Designing a minibinder against a threonyl-tRNA synthetase editing domain

A tryptophan sits partway along an exposed beta strand of the target, a threonyl-tRNA synthetase editing domain-containing protein from Gammaproteobacteria. The strand offers backbone hydrogen bonds to a partner, and beside it lies a patch of leucines and phenylalanines. All structures here are computed, and every effect on binding is a prediction from how the modelled interface is judged, with nothing measured.

Target: MKLLVFHAKSFRFEPEKRSSELGPEAPPPGSSEITDALVAFVHCEPRDANRRDAVIKQAVKYFEWLSRKRELSKFLLHSFAHLDEERAPPEVALDLLGTLAEQLRGKGFEVLETPFGWSLSWTLATPGHPHAKTFKVL

Starting binder, 68 residues: GDEIEFKIEFTPGDKYTLKLTVEEGGKIIKEKELTEDEISPKVFRQFIELMDNPDLSEEEFKELIRRQ

Co-folded model of the target and the binder:
């Protein structure tokens, strides 16, 4: 699993088109913007299917550490399969993202998810500091 | 000094586009737009990894962005 995480001053998205049968027929109602949050671009890898519980545990620990280090308690999770040439099957990615969101919420974090299986437009505003982003391979 | 802010805009389509905007004190100092044909996963990742270099000073980071 590859995690590209930003300190987002703002992140805004619009669902444009349903891109997968795994996506809902209509985009879920709710917030299309988050501010002062950790925005995670999550690239699920083929090997993640064989170590699901381990990779989820490692990701939750990493997000908890980032939350403390950056003093941010809000997350947005976005499935973003553009960080490498190989990617997990979509059903594996859907399960991993959903479980990550559920476990982070269970720890008291506010978590927004972009709609899985939808093509999105989005805009990210992030500070130009070297520490405003991290890249992690789990 | 004036704050540096990055804006990354993703537009989906048959071929997606990425627009990077660099602002200093609310003024645009650089813009670059790339289409999917100009971007590979490695190029995108390398660009993001450059932005995530903790050893760069703010001045060095501004200079690298101006050269992109």
């Amino acid at each position: 699993m590859k995690l590209l995480v930003f300190h987002a001053k703002s992140f805004r998205f619009e669902p444009e088109k349903r891109s997968s049968e795994l996506g809902p027929e209509a985009p879920p109602p709710g917030s299309s913007e988050i501010t002062d949050a950790l925005v995670a671009f999550v690239h699920c890898e083929p090997r993640d299917a064989n170590r699901r519980d381990a990779v989820i545990k490692q990701a939750v620990k990493y997000f908890e550490w980032l939350s403390r280090k950056r003093e941010l308690s809000k997350f947005l999770l976005h499935s973003f399969a553009h960080l490498d040439e190989e990617r997990a099957p979509p059903e594996v990615a859907l399960d991993l993202l959903g479980t990550l969101a559920e476990q982070l919420r269970g720890k008291g974090f506010e978590v927004l998810e972009t709609p899985f299986g939808w093509s999105l437009s989005w805009t990210l505003a992030t500070p130009g500091h070297p520490h405003a982003k991290t890249f992690k391979v789990l | 000094g004036d704050e540096i802010e990055f804006k990354i805009e993703f537009t989906p389509g048959d071929k997606y586009t990425l627009k990077l905007t660099v602002e200093e004190g609310g003024k645009i100092i650089k813009e670059k737009e790339l289409t999917e044909d100009e971007i590979s996963p490695k190029v995108f990742r390398q660009f993001i990894e450059l932005m995530d270099n903790p050893d760069l000073s703010e001045e060095e980071f501004k200079e690298l962005i101006r050269r992109q």

The tryptophan is target W122. The binder's first strand pairs with the target through backbone hydrogen bonds, I4 to target G128, F6 to T126, I8 to L124 and F10 to W122. Its first helix covers the greasy patch, with F44 on target F80 and L83, and I48 on target L4 and F6. Each mutant is compared with the template, meaning the best design so far.

The first mutant carries D52S and F61K, and predicted binding is about the same. At the end of the first helix, serine rests against target K133, which the aspartate only grazed. Position 61, on the second helix, makes no steady contact either way. The template stays.

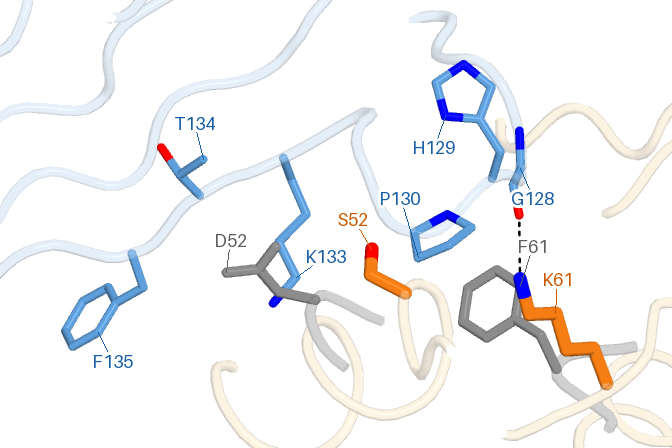
D52S and F61K near target P130 and K133, with old side chains gray, new ones orange and target residues blue. Only one of the repeated predictions is pictured each time, with dashes for its possible hydrogen bonds; a bond that most other predictions lack is treated as absent in the text.

With E3R, F6L and F10L, predicted affinity decreases sharply. Arginine gives up the salt bridge to target K9 and puts like charges near each other. Both leucines keep their backbone pairing, but position 6 loses its packing on target G128 and position 10 no longer reaches target F80. Smaller side chains and the reversed charge may both contribute.

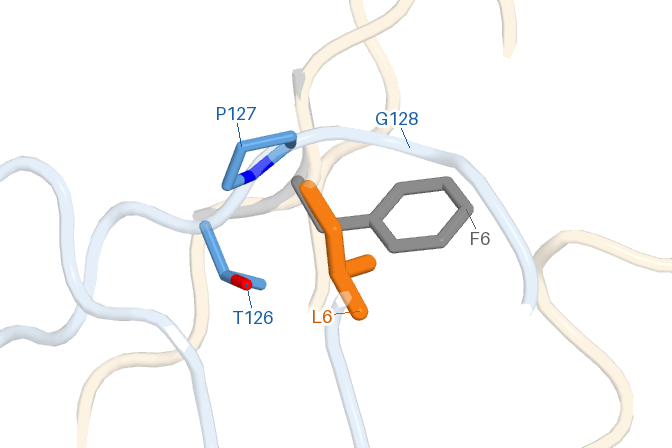
F6L beside target T126, P127 and G128.

K42R with M51L leaves computed binding essentially unchanged. Both are on the first helix, where position 42 stays clear of the target. Leucine 51 leans on target K133 as methionine did and adds a hydrogen bond from its backbone, too little to displace the template.

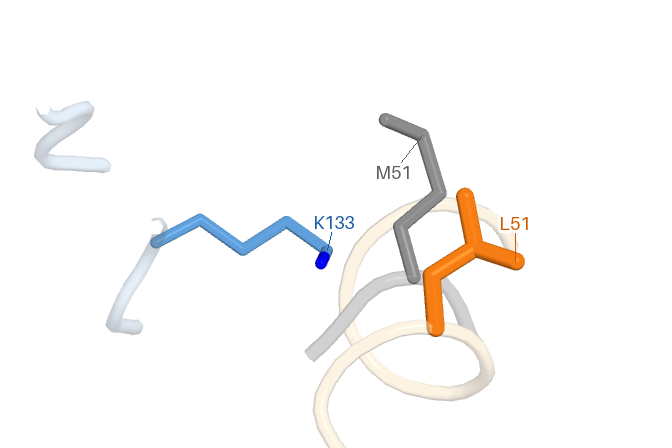
M51L beside target K133.

E3D and I4F make no real difference to predicted affinity. Phenylalanine keeps the pairing and packing at target G128. The shorter aspartate loses the salt bridge to target K9, which suggests that this bridge is dispensable and could not by itself explain the drop seen with E3R.

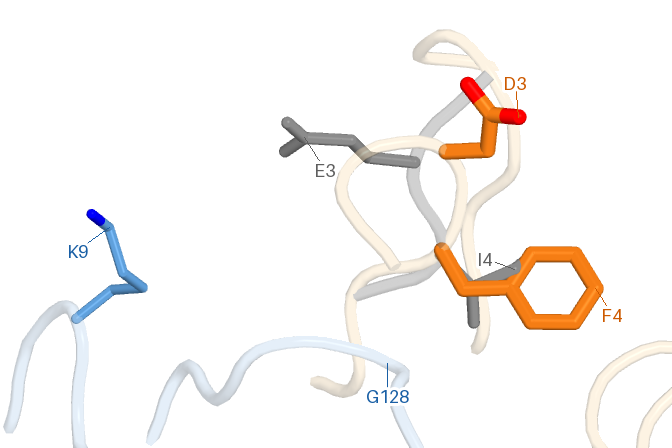
I4F and E3D with target G128 and K9.

A mutant with I48F, M51L and P54R is predicted to bind about as well as the template. The ring at 48 covers target L4 and F6, just as isoleucine did. Leucine 51 this time lets go of target K133, and loop position 54 is out of contact before and after.

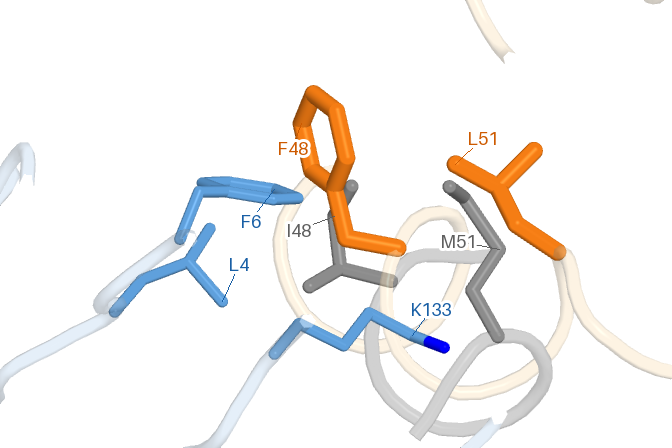
I48F and M51L near target L4, F6 and K133.

Combining I4V, K7E and F44A is expected to reduce affinity greatly. The mutant cannot be placed reliably, so there are no new contacts to read. In the template, I4 lies on target G128, K7 on target A125 and F44 on target F80 and L83. Stripping the ring from that hydrophobic surface is a plausible cause, though the other edits cannot be cleared.

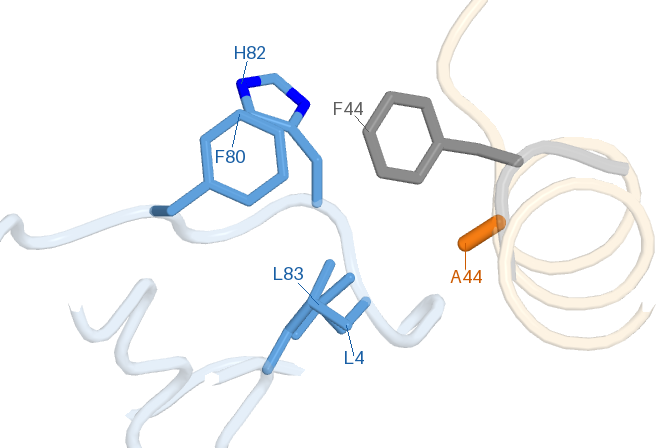
F44A with target L4, F80, H82 and L83.

For I8R, Y16I and E58S, predicted binding is much weaker, again without a trustworthy pose. The template's I8 packs between target F6 and W122, an awkward place for a charge in this arrangement. Y16, on the second strand, lay against target H82, so its loss may matter too. E58 had no steady contact.

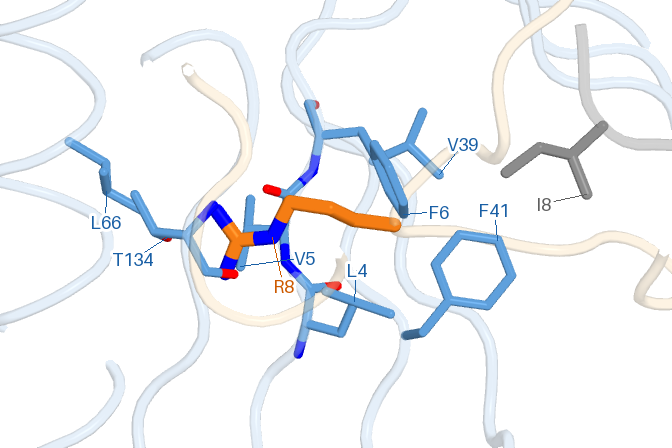
I8R, with the mutant laid onto the template's pose, near target L4, F6 and F41.

D2Y together with I39L is predicted to bind better, and becomes the template. Neither old residue held a contact. Now loop residue L39 packs on target F80 and H82 and hydrogen bonds to H82 through its backbone, while Y2 pairs with and lies over target G128, a glycine that leaves room for a ring.

That partner used to belong to I4, so the strand has slid by two residues. I4 now faces target T126, F6 faces L124 and I8 faces W122, while binder F10 leaves target F80. A two-residue shift keeps the same side chains pointing toward the same face of the sheet but gives each new neighbours. Which edit drives it is unresolved.

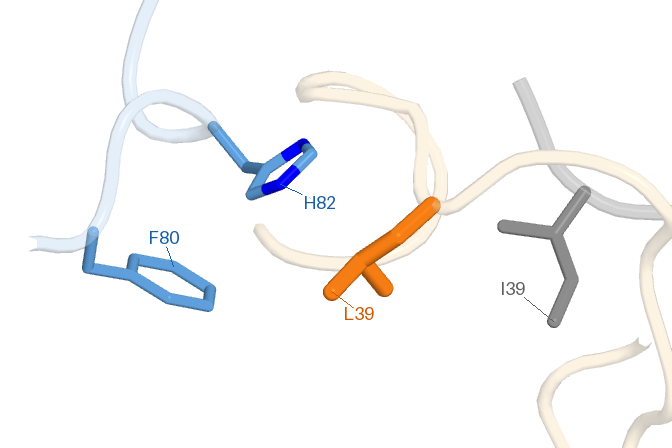
I39L beside target F80 and H82, with the previous binder laid onto the new pose.

With E3D, I8R and R45F, computed binding goes up, and all three are carried forward. D3 preserves the salt bridge to target K9. On the helix, R45 only brushed target L83, whereas phenylalanine packs on both L83 and F135, a natural match for those nonpolar residues. R8 keeps the pairing and packing at target W122 and adds a hydrogen bond to the backbone of target L120. The shifted strand probably explains why arginine is acceptable now, since it has moved away from target F6 and can reach a polar partner.

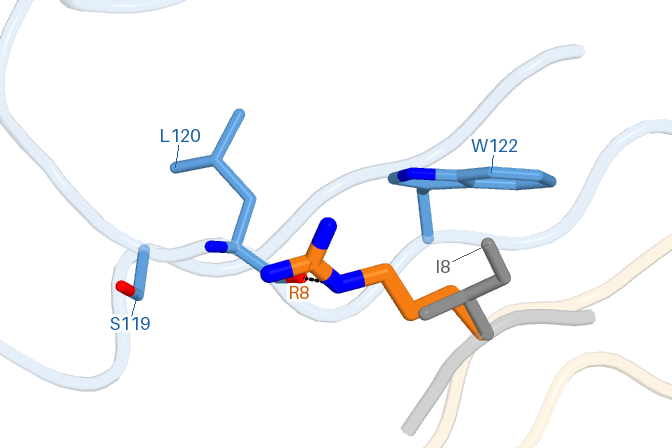
I8R with target S119, L120 and W122.

Predicted affinity falls steeply with I4A, E5L and D52N. Alanine still pairs with target T126 but loses isoleucine's packing on T126 and G128. L5 adds target A125 to its contact with T123. N52 rests on target P130 and gives up the salt bridge that D52 makes to target K133 in this template, although binder E49 takes that over. The lost bulk at position 4 is a reasonable suspect, but it is not isolated.

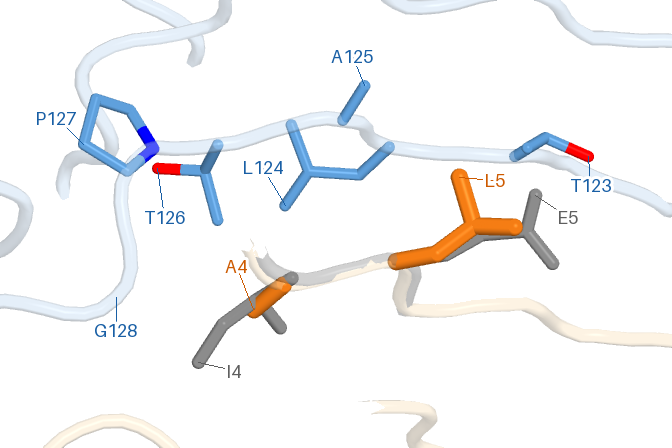
I4A and E5L along target T123 to G128.

K32Y, E36Q and E49S are expected to enhance affinity, and this mutant becomes the template. The positions lie on the third strand, a loop and the first helix, and none holds a target contact before or after. Elsewhere D52 gains target H129, while I48 and M51 leave target K133. The contacts do not explain the gain.

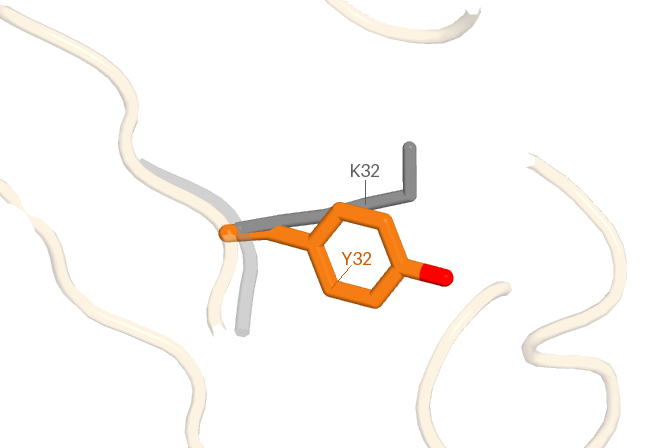
K32Y, with no target residue close enough to be drawn.

F6I with F10K leaves predicted binding level, and the template stands. I6 reproduces the packing on target W122 and L124, so a branched aliphatic residue seems sufficient there. K10 keeps target E16 but loses S119 to S121, while binder Y16 moves onto target E16 and S119, perhaps compensating.

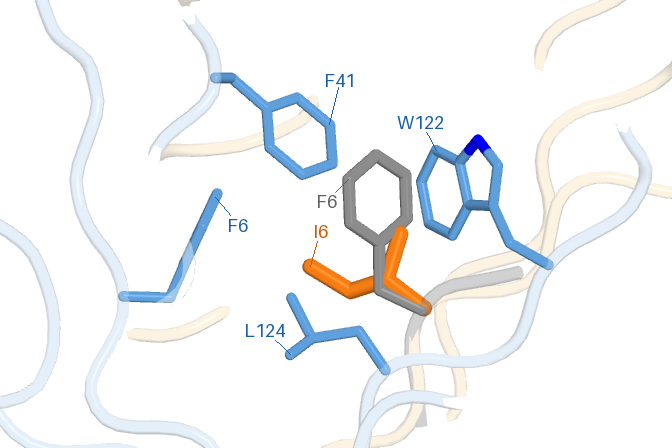
F6I among target F6, F41, W122 and L124.

The mutant with Y2Q, F44M and I48M is predicted to bind far worse. Q2 retains the backbone pairing with target G128 but no longer packs on it. M44 keeps target F80 and trades L4 and L83 for H82. M48 spreads from target L4 onto F6, F41 and F80, so touching more residues is no guarantee of a better prediction. Flexible chains may fill these sites less well than rings and branched residues.

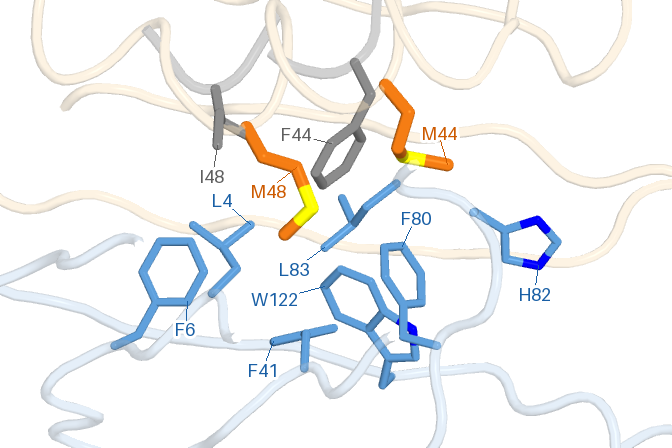
I48M and F44M near target L4, F6, F41, F80 and L83.

Computed binding goes down a long way with Y2L, F44E and M51Y. L2 keeps both kinds of contact with target G128, and Y51 extends from target F6 to G128, P130 and K133. E44 holds only target F80, losing L4 and L83. A carboxylate on this hydrophobic patch is probably costly, though the ring at position 2 has gone as well.

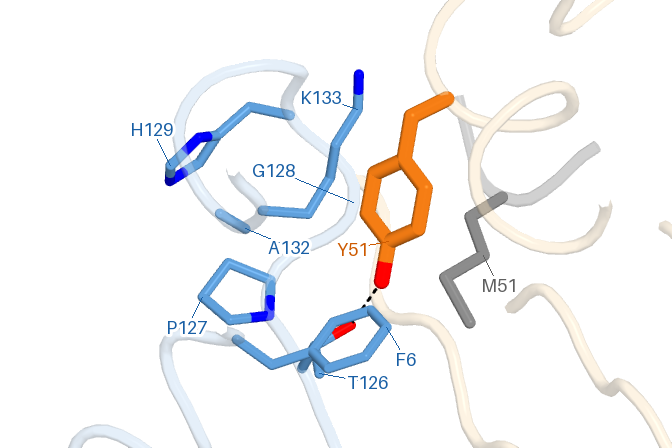
M51Y near target F6, G128, P130 and K133.

Y2I and I48M also give much weaker predicted binding. I2 still pairs with and packs on target G128, and M48 moves from target L4 to F6. Farther along the strand, binder F10 slips off target L120 and S121. F44 is intact here, which points to the lost tyrosine, the methionine or both, without separating them.

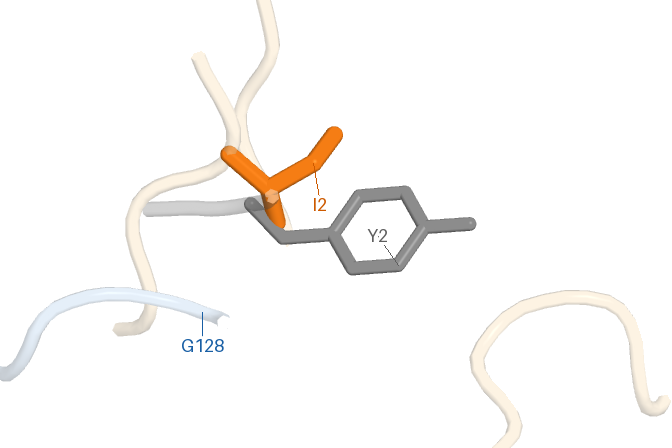
Y2I beside target G128.

With Y2W, F6I and F10I, predicted affinity holds steady. Tryptophan makes the same contacts with target G128 as tyrosine, I6 again sits on target W122 and L124, and I10 retains target E16 and L120. Set against the glutamine, leucine and isoleucine mutants, this suggests a preference for a flat ring at position 2. The template is kept.

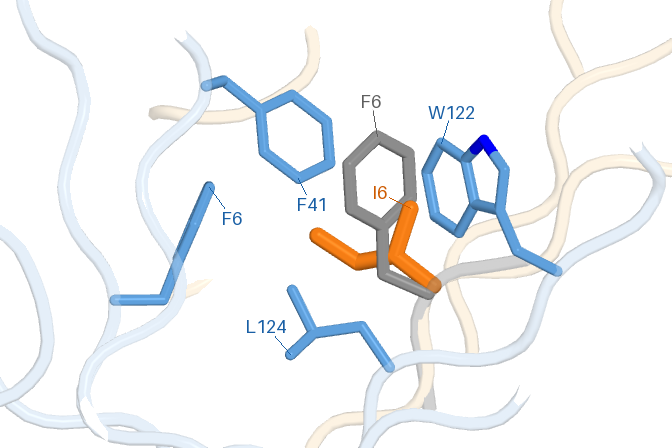
F6I with target F6, F41, W122 and L124.

E5Q and R8Q are expected to have little effect on affinity. Q5 gives up the packing on target T123 and only skims L124. Q8 does everything arginine did, including the hydrogen bond to the backbone of target L120, so a long polar side chain appears to suffice without the charge.

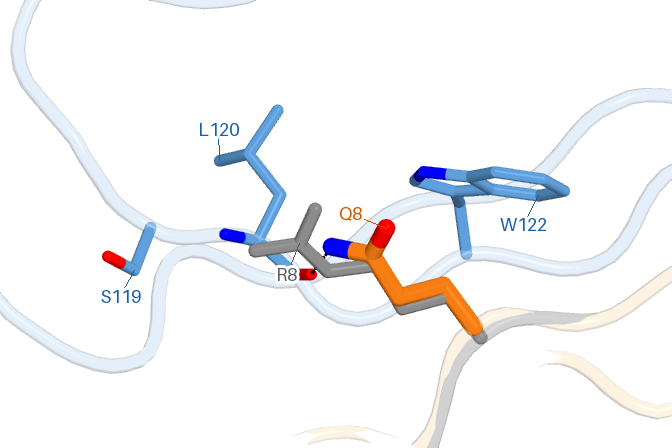
R8Q with target S119, L120 and W122.

The combination I4L, F10Y and L18F is predicted to bind neither better nor worse. L4 in the binder keeps target T126 and G128 and adds P127. Y10 hydrogen bonds to target S119 but leaves S121, and on the second strand F18 reaches target F80 as well as W122. Meanwhile Y2 loses its packing on target G128 and D52 leaves target H129 and P130, possibly offsetting the additions.

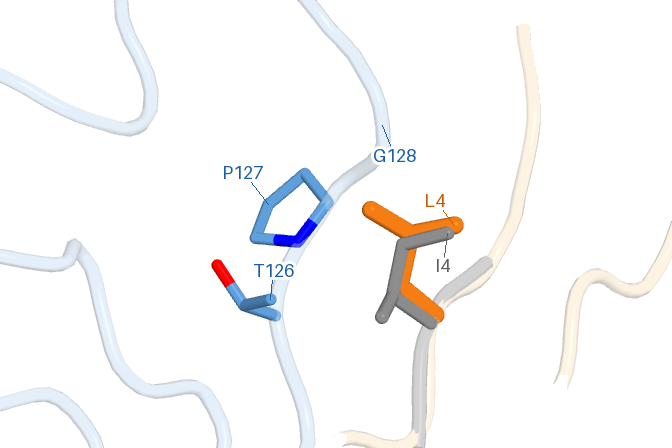
I4L beside target T126, P127 and G128.

For E5Q with F44L, computed binding barely moves, and the template remains. Q5 again makes only glancing contact. L44 keeps target F80 and exchanges L4 and L83 for H82, the same pattern methionine gave. Losing those contacts is therefore unlikely to be the whole reason for the drop in the F44M mutant, and position 44 apparently does not need a ring.

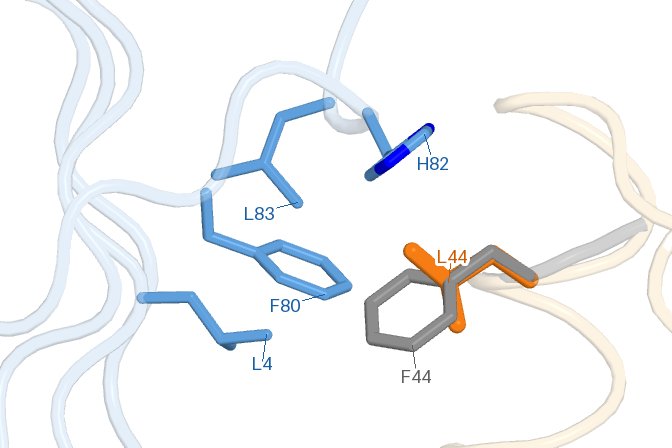
F44L with target L4, F80, H82 and L83.

The best design overall is the template that emerged from K32Y, E36Q and E49S, which also carries D2Y, I39L, E3D, I8R and R45F. Its modelled interface is confident, and its predicted binding is far stronger than that of the starting binder.

Final binder: GYDIEFKREFTPGDKYTLKLTVEEGGKIIKEYELTQDELSPKVFFQFISLMDNPDLSEEEFKELIRRQ

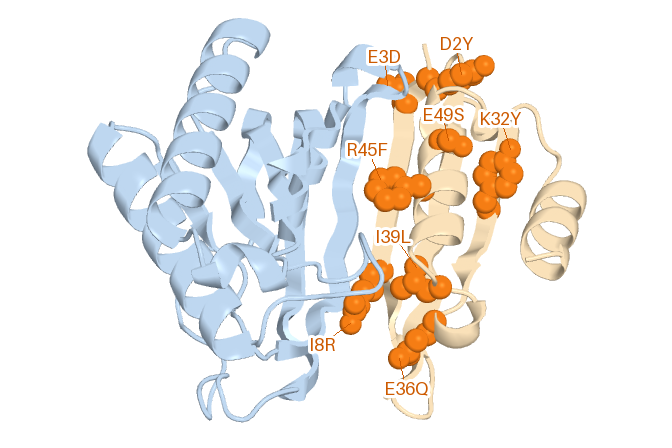
The whole final complex, with the target pale blue, the binder pale orange and side chains that differ from the start as orange spheres.

The predictions favor a binder strand paired along target W122 to G128, in the register that puts position 2 opposite G128. They favor tyrosine or tryptophan there, isoleucine or leucine at 4 against target T126, phenylalanine or isoleucine at 6 against target L124 and W122, and arginine or glutamine at 8 to reach the backbone of target L120. Positions 3 and 10 look more forgiving.

Beside the strand, they favor leucine at 39 on target H82 and a hydrophobic helix face, with phenylalanine or leucine at 44 on target F80, phenylalanine at 45 on target L83 and F135, and isoleucine at 48 on target L4. At the rim, D52 pairs with target K133. The things to avoid, each inferred from mutants with several edits, are a nonaromatic residue at 2, alanine at 4, a tiny or charged residue at 44, methionine at 48, and any charge where the strand's register would press it against the hydrophobic patch.